# Fitting a helical minibinder to ribonuclease P protein

The starting design is a 90-residue minibinder that rests mainly through its second and fifth helices on the ribonuclease P protein component from Actinomycetes.

Target sequence: MLPAAHRLTDSDAFRLTVRSGRRAGTRLLVVHLLVEESADQQPAQVGFTVSKAVGNAVVRNRVKRRLRHLTREHLSTLEELPGRVTMVVRALPASATATSAELGNDLQHSLGRLLGARVPA

Starting design: DTEEEFLEILESLSADELEKLFFFAVYLYFFLQADDESYEKAEEKYEEGRKELGDDLADKVDELVKKDPDMLEDYIFFAYDAFEEAEKNQ

Structure prediction before any mutation:
Amino acid sequence: MLPAAHRLTDSDAFRLTVRSGRRAGTRLLVVHLLVEESADQQPAQVGFTVSKAVGNAVVRNRVKRRLRHLTREHLSTLEELPGRVTMVVRALPASATATSAELGNDLQHSLGRLLGARVPA
Amino acid sequence: DTEEEFLEILESLSADELEKLFFFAVYLYFFLQADDESYEKAEEKYEEGRKELGDDLADKVDELVKKDPDMLEDYIFFAYDAFEEAEKNQ
């Protein structure tokens, strides 16, 4: 489960992260990440959406729950970034039949690209 | 169907209107999920988005969402993807 302190509940933050953040995606998911270096430090905020094409409500809730669990493993890394961090994870239709390992690999891959592009090395 | 109607709306819109539609869909999404503590602010953002988008278009979107509320998460990204495509091709 993702703790309440890490749930993205602010609509302005959500739209800004999607509109102005960095984006990396795979066949299974898209990650939008925004780091506001001049803003107050706070717990990283993460939001999730799941395409209706993934399946019925039961399937979509399962995918969303798996992504919340997998994302929890990355929170410490996100909180090492300078400033306010917001992230939106969008599950694509192919995630309906993906295993937790596949989702985890794709999430890690997407974050690796986003964080690697930010690292000055 | 509601998805096709939404996609047809996107085809008629400029990049600026598509961005406003994206904002409105996000505000609507959070408004529909608002609890007692967040309701007043969520309503305020929804009304702001409605003003920017215009009542006629906002009413059409509200109607489509009423018919199929589960599509709203997709509508957000349909609008965003269309906005990005429109900016790329200008």
């Amino acid at each position: 489960m993702l703790p309440a302190a890490h749930r993205l509940t602010d609509s302005d933050a959500f739209r800004l992260t999607v509109r102005s953040g960095r984006r990396a995606g795979t066949r299974l998911l898209v990650v939008h990440l925004l780091v506001e270096e001049s803003a107050d430090q706070q717990p990283a905020q993460v939001g999730f959406t799941v395409s209706k094409a993934v399946g019925n409500a039961v399937v979509r809730n399962r995918v969303k729950r798996r992504l919340r669990h997998l994302t929890r493993e990355h929170l410490s890394t996100l909180e090492e970034l300078p400033g306010r961090v917001t992230m939106v994870v969008r599950a694509l239709p192919a995630s309906a039949t993906a295993t937790s390992a596949e989702l985890g690999n794709d999430l890690q891959h997407s974050l690796g690209r986003l964080l690697g592009a930010r690292v000055p090395a | 169907d509601t998805e096709e109607e939404f996609l047809e709306i996107l085809e008629s819109l400029s990049a600026d209107e598509l961005e406003k539609l994206f904002f409105f869909a996000v505000y609507l999404y959070f408004f529909l999920q608002a609890d007692d503590e967040s309701y007043e602010k969520a309503e305020e953002k929804y009304e702001e988005g409605r003003k920017e988008l215009g009542d006629d278009l906002a009413d059409k979107v509200d109607e489509l969402v009423k018919k199929d509320p589960d599509m709203l998460e997709d509508y957000i990204f349909f609008a965003y993807d269309a906005f990005e495509e429109a900016e790329k091709n200008q």

The binder's helix 2 lays Phe22, Phe23, Val26, Tyr27 and Phe30 along the target helix bearing Ser11, Phe14, Arg15 and Val18. Helix 5 and the loop before it offer acidic side chains to target Arg23, Lys52, Arg60, Lys64 and Arg90, while binder Phe77 and Tyr80 lean on target Val18.

All structures and changes in binding here are computed, not measured. Each step modifies the best design so far, and only improvements are carried forward.

## Helices 2 and 5

Q: Does changing binder Tyr27 to Arg and Asp70 to Ser improve affinity?

A: No, predicted affinity drops. Tyr27 lies against target Ser11 and Arg15 and hydrogen-bonds to Asp12 and Arg15. Arginine gains a salt bridge to Asp12 but puts positive charge beside Arg15. Binder Ser70 hydrogen-bonds to target Lys52, giving up the salt bridge to Arg60. Either substitution could be responsible.

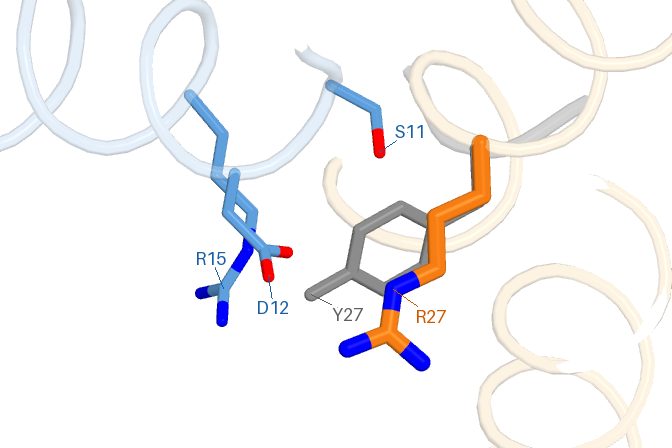
Tyr27 to Arg, with the old side chain gray, the new one orange, and target Ser11, Asp12 and Arg15 blue. Dashes in these pictures mark polar contacts in a single prediction; the text follows the consensus of the predictions, so the two can differ.

Q: Would binder Tyr80 to Ala with Glu84 to Lys be expected to raise or lower binding?

A: Lower it sharply, most likely. Tyr80 covers target Val18 and Arg19 and hydrogen-bonds to the Val18 backbone, while Glu84 pairs with target Arg23. The variant cannot be placed reliably, so lost packing and charge repulsion are only inferred causes.

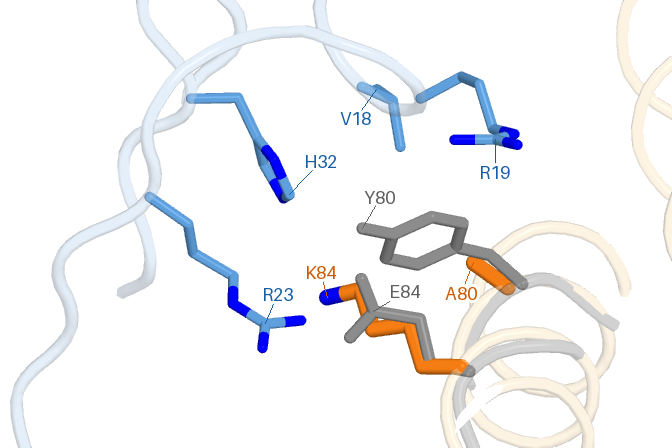
Tyr80 to Ala and Glu84 to Lys, laid onto the earlier pose beside target Val18, Arg19, Arg23 and His32.

Q: How does binding shift, if at all, with binder Tyr27 to Gln and Glu73 to Tyr?

A: It shifts far downward in the prediction. Gln27 only grazes target Ser11, without tyrosine's hydrogen bonds. Tyr73 still meets target Thr49, but loses glutamate's hydrogen bond to the Val50 backbone and exchanges the Lys64 salt bridge for a hydrogen bond. Both sites may contribute.

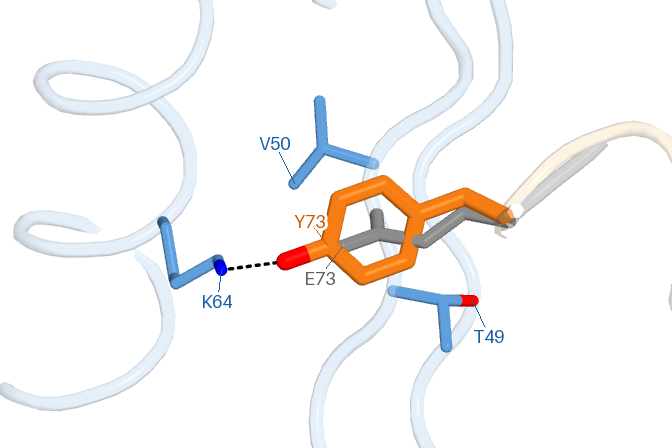
Glu73 to Tyr beside target Thr49, Val50 and Lys64.

Q: Does binder Asp74 to Tyr improve affinity?

A: No, computed affinity drops steeply. Asp74 hydrogen-bonds to target Ser51 and the Lys52 backbone. Tyrosine touches both and hydrogen-bonds to target Arg60, but the original bonds vanish, as does binder Asp70's packing against Arg60. A short hydrogen-bond acceptor seems to suit this spot better than a bulky ring.

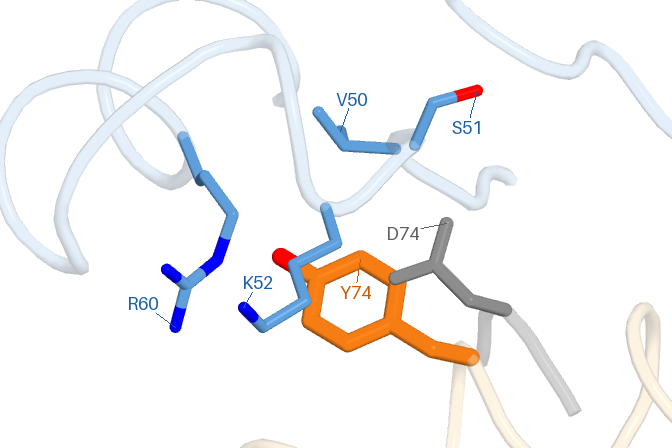
Asp74 to Tyr among target Val50, Ser51, Lys52 and Arg60.

Q: Would binder Glu19 to Arg with Glu84 to Asp raise or lower binding?

A: Lower it greatly, by prediction. The glutamates form salt bridges with target Arg19 and Arg23, respectively. Reversing the first charge may cause repulsion, and shortening the second side chain may strain its reach, but there is no dependable pose to confirm either.

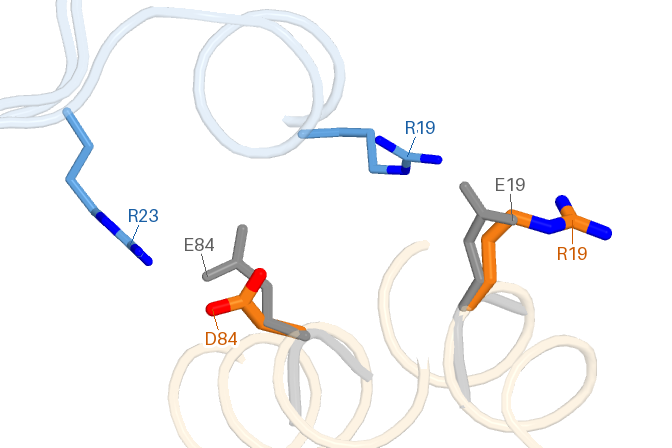
Glu19 to Arg and Glu84 to Asp, laid onto the earlier pose near target Arg19 and Arg23.

## Along helix 5 and its preceding loop

Q: How does binding respond to binder Asp70 to Tyr and Asp74 to Thr?

A: Modelled binding shifts far downward. Asp70 pairs with target Arg60, and Asp74 holds target Ser51 and the Lys52 backbone. The variant's placement is uncertain, but removing neighbouring negative charges plausibly weakens attraction to this basic patch.

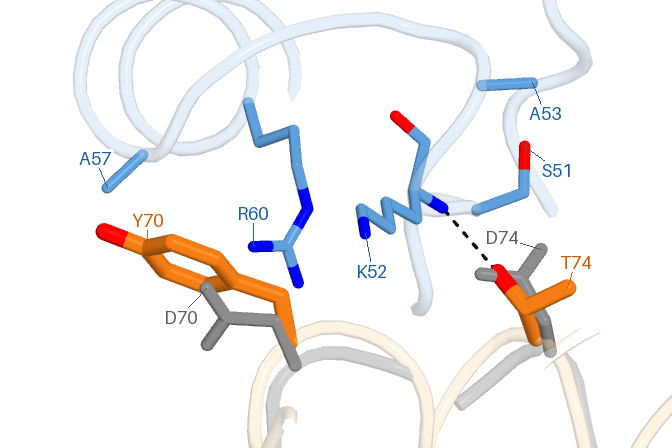
Asp70 to Tyr and Asp74 to Thr near target Ser51, Lys52 and Arg60.

Q: Is affinity improved by binder Asp74 to Gln with Phe77 to Gln?

A: No, predicted affinity falls heavily. Position 74 loses its charge and lengthens, while position 77 loses the ring resting on target Val18, Thr49 and Arg90. No trustworthy pose emerges, and the two effects cannot be separated.

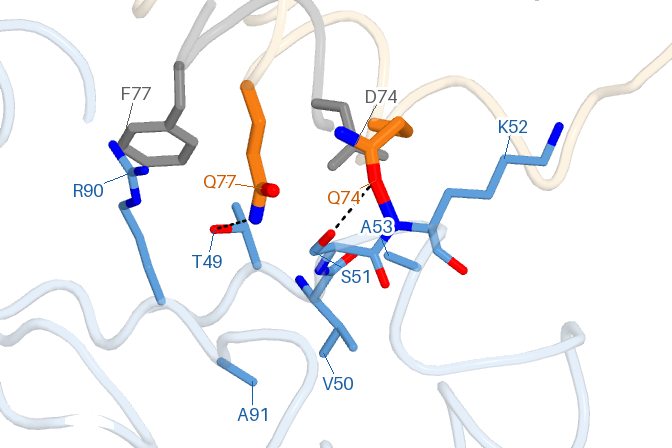
Asp74 to Gln and Phe77 to Gln near target Thr49, Ser51, Lys52 and Arg90.

Q: Would binder Phe83 to Leu be expected to raise or lower binding?

A: Raise it, most likely. Both side chains lie against target Arg19, so that contact alone does not explain the gain. Nearby, binder Tyr80 trades its hydrogen bond to the target's Val18 backbone for one to Arg23 and gains packing against His32. The smaller leucine may let this region settle differently. Leu83 joins the best design so far.

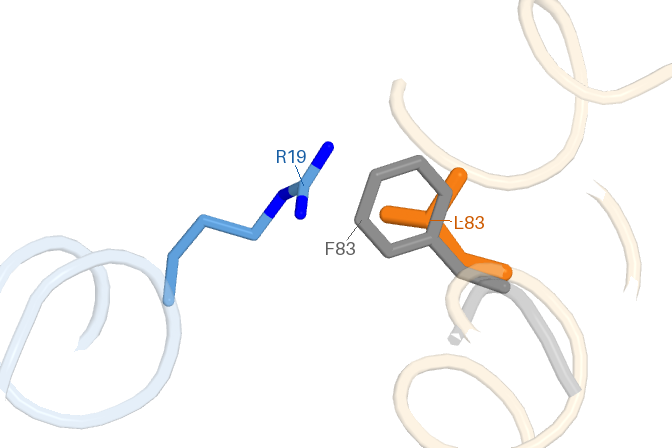
Phe83 to Leu beside target Arg19.

Q: How does binding shift, if at all, with binder Asp68 to Tyr and Asp74 to Ala?

A: It is predicted to shift sharply downward. Both aspartates engage target Lys52, Asp68 through a salt bridge and Asp74 through the backbone. The new arrangement is unresolved, though neither replacement is charged and alanine's side chain cannot hydrogen-bond.

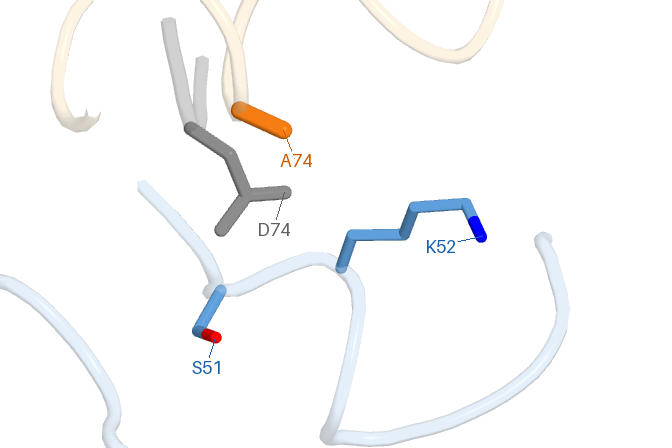
Asp74 to Ala beside target Ser51 and Lys52.

Q: Does binder Glu73 to Phe improve affinity?

A: No, modelled affinity drops. Phenylalanine preserves packing against target Thr49 but loses the Val50 backbone hydrogen bond and the Lys64 salt bridge. As a lone substitution, it suggests that glutamate's polar contacts matter beyond filling space.

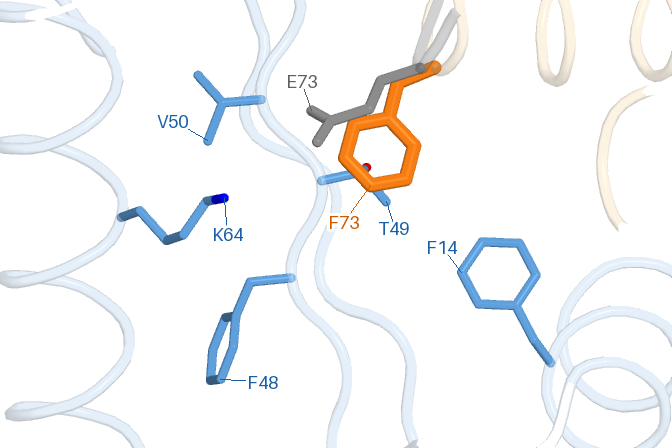
Glu73 to Phe among target Phe14, Phe48, Thr49, Val50 and Lys64.

Q: Would binder Asp68 to Pro raise or lower binding?

A: Lower it, according to the prediction. This loop position loses its salt bridge to target Lys52 and makes no lasting contact in return. Binder Asp70 also lets go of target Lys52 and Arg60, perhaps because proline's constrained backbone alters the entry into helix 5.

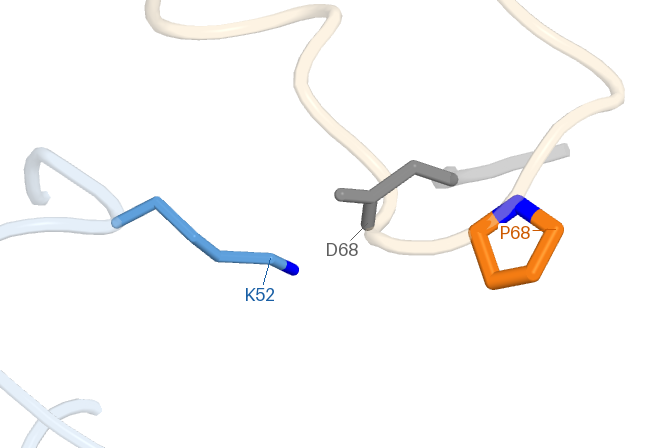
Asp68 to Pro near target Lys52.

Q: What happens to binding with binder Asp70 to Trp and Glu73 to Leu?

A: Computed binding shifts far downward. Trp70 rests on target Arg60 and Leu73 on target Thr49, but the salt bridges to Arg60 and Lys64 and the Val50 hydrogen bond are gone. Binder Phe77 gains contact with target Phe14, apparently too little to compensate.

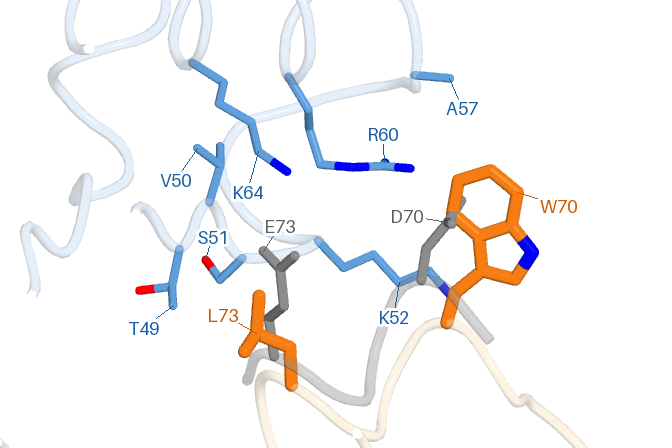
Asp70 to Trp and Glu73 to Leu near target Thr49, Val50, Lys52, Arg60 and Lys64.

## Helices 3, 5 and 1

Q: Does changing binder Ser38 to Asn and Ala42 to Glu improve affinity?

A: Yes, predicted affinity improves. Neither original helix 3 residue touches the target consistently. Asn38 now brushes target Thr9, while Glu42 sits against target Ser11 and hydrogen-bonds to its side chain and backbone. Glu42 also approaches the like-charged target Asp10, but binder Lys41 forms a salt bridge with that aspartate, possibly offsetting the repulsion. Binder Phe77 gains packing against target Phe14 too. The step does not isolate either substitution, and both are kept.

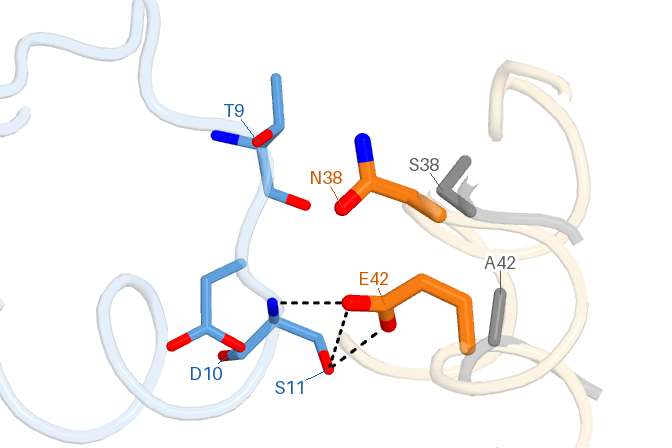
Ser38 to Asn and Ala42 to Glu beside target Thr9, Asp10 and Ser11.

Q: Would binder Phe77 to Asp be expected to raise or lower binding?

A: Lower it greatly, most likely. The ring spans target Phe14, Val18, Thr49 and Arg90. Aspartate hydrogen-bonds to Thr49 and the target's Val50 backbone but abandons the others. Contacts rearrange elsewhere: binder Asp74 gains a salt bridge to target Arg60, for example, while binder Asp68 loses its own to target Lys52. Putting a charge on a largely nonpolar patch probably costs more than the new bonds return.

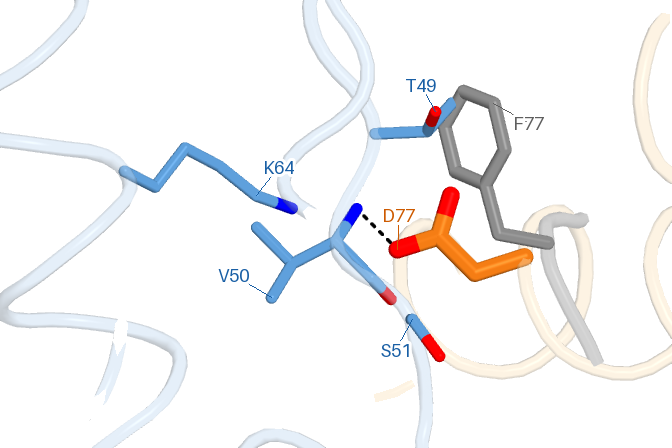
Phe77 to Asp, with the old binder laid onto the new pose, near target Thr49, Val50, Ser51 and Lys64.

Q: How does binding shift, if at all, with binder Phe78 to Met?

A: It doesn't shift appreciably in the prediction. Although next to Phe77 in helix 5, position 78 makes no sustained target contact with either side chain, which may explain the tolerance. Phe78 stays.

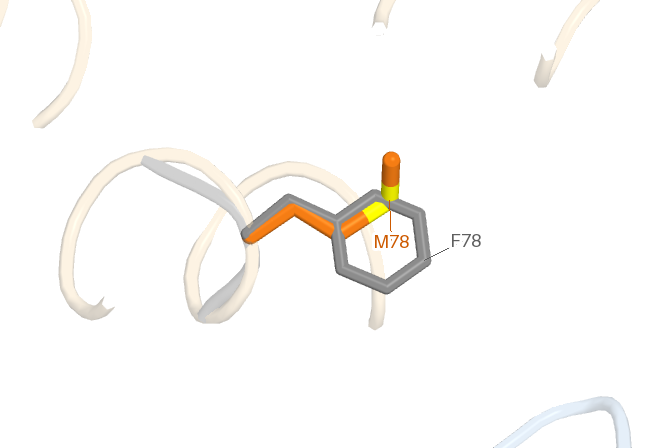
Phe78 to Met, with no target residue close enough to draw.

Q: Does binder Ser12 to Gly improve affinity?

A: No, computed affinity is about steady. Neither residue at this helix 1 position keeps contact with the target. Binder Glu42 loses its packing against target Ser11, with little apparent effect. The binder retains Ser12.

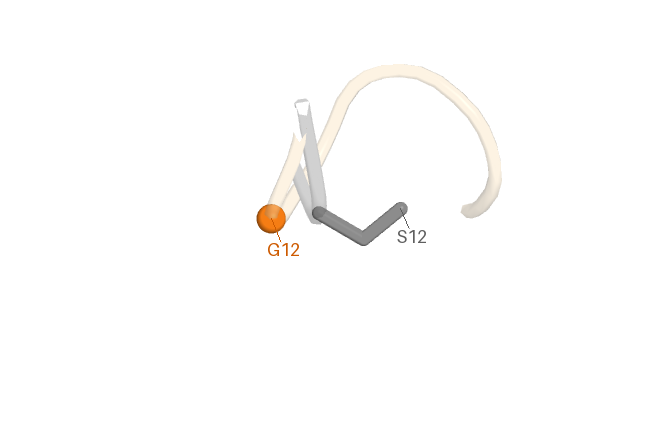
Ser12 to Gly, with no target residue near enough to show.

## The whole interface

The best design overall carries Ser38 to Asn, Ala42 to Glu and Phe83 to Leu, and is predicted to bind far better than the start.

Final design: DTEEEFLEILESLSADELEKLFFFAVYLYFFLQADDENYEKEEEKYEEGRKELGDDLADKVDELVKKDPDMLEDYIFFAYDALEEAEKNQ

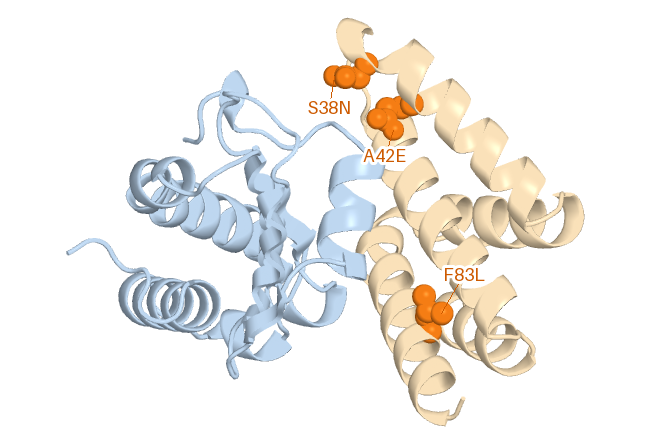
The final complex, with the target pale blue, the binder pale orange and the substituted side chains as orange spheres.

The predictions favor acidic side chains facing the target's basic patch: binder Asp68 at target Lys52, Asp70 at Arg60, Glu73 at Lys64 and the Val50 backbone, and Asp74 at Ser51 and the Lys52 backbone. Every variant replacing any of these fares worse. Beside them, the predictions favor a large nonpolar ring at binder position 77, covering target Phe14 and Val18.

At the edges, they favor leucine over phenylalanine at binder position 83, and the Asn38 and Glu42 pair near target Thr9 and Ser11. Binder Glu19, Tyr27, Tyr80 and Glu84 also look worth keeping, though each is changed only alongside another residue. The nonpolar residues of helix 2 supply packing but remain untested.

The predictions argue against placing positive charges beside the target's arginines, exchanging paired carboxylates for bulk, putting proline at binder position 68, or replacing binder Phe77 with a small charged residue.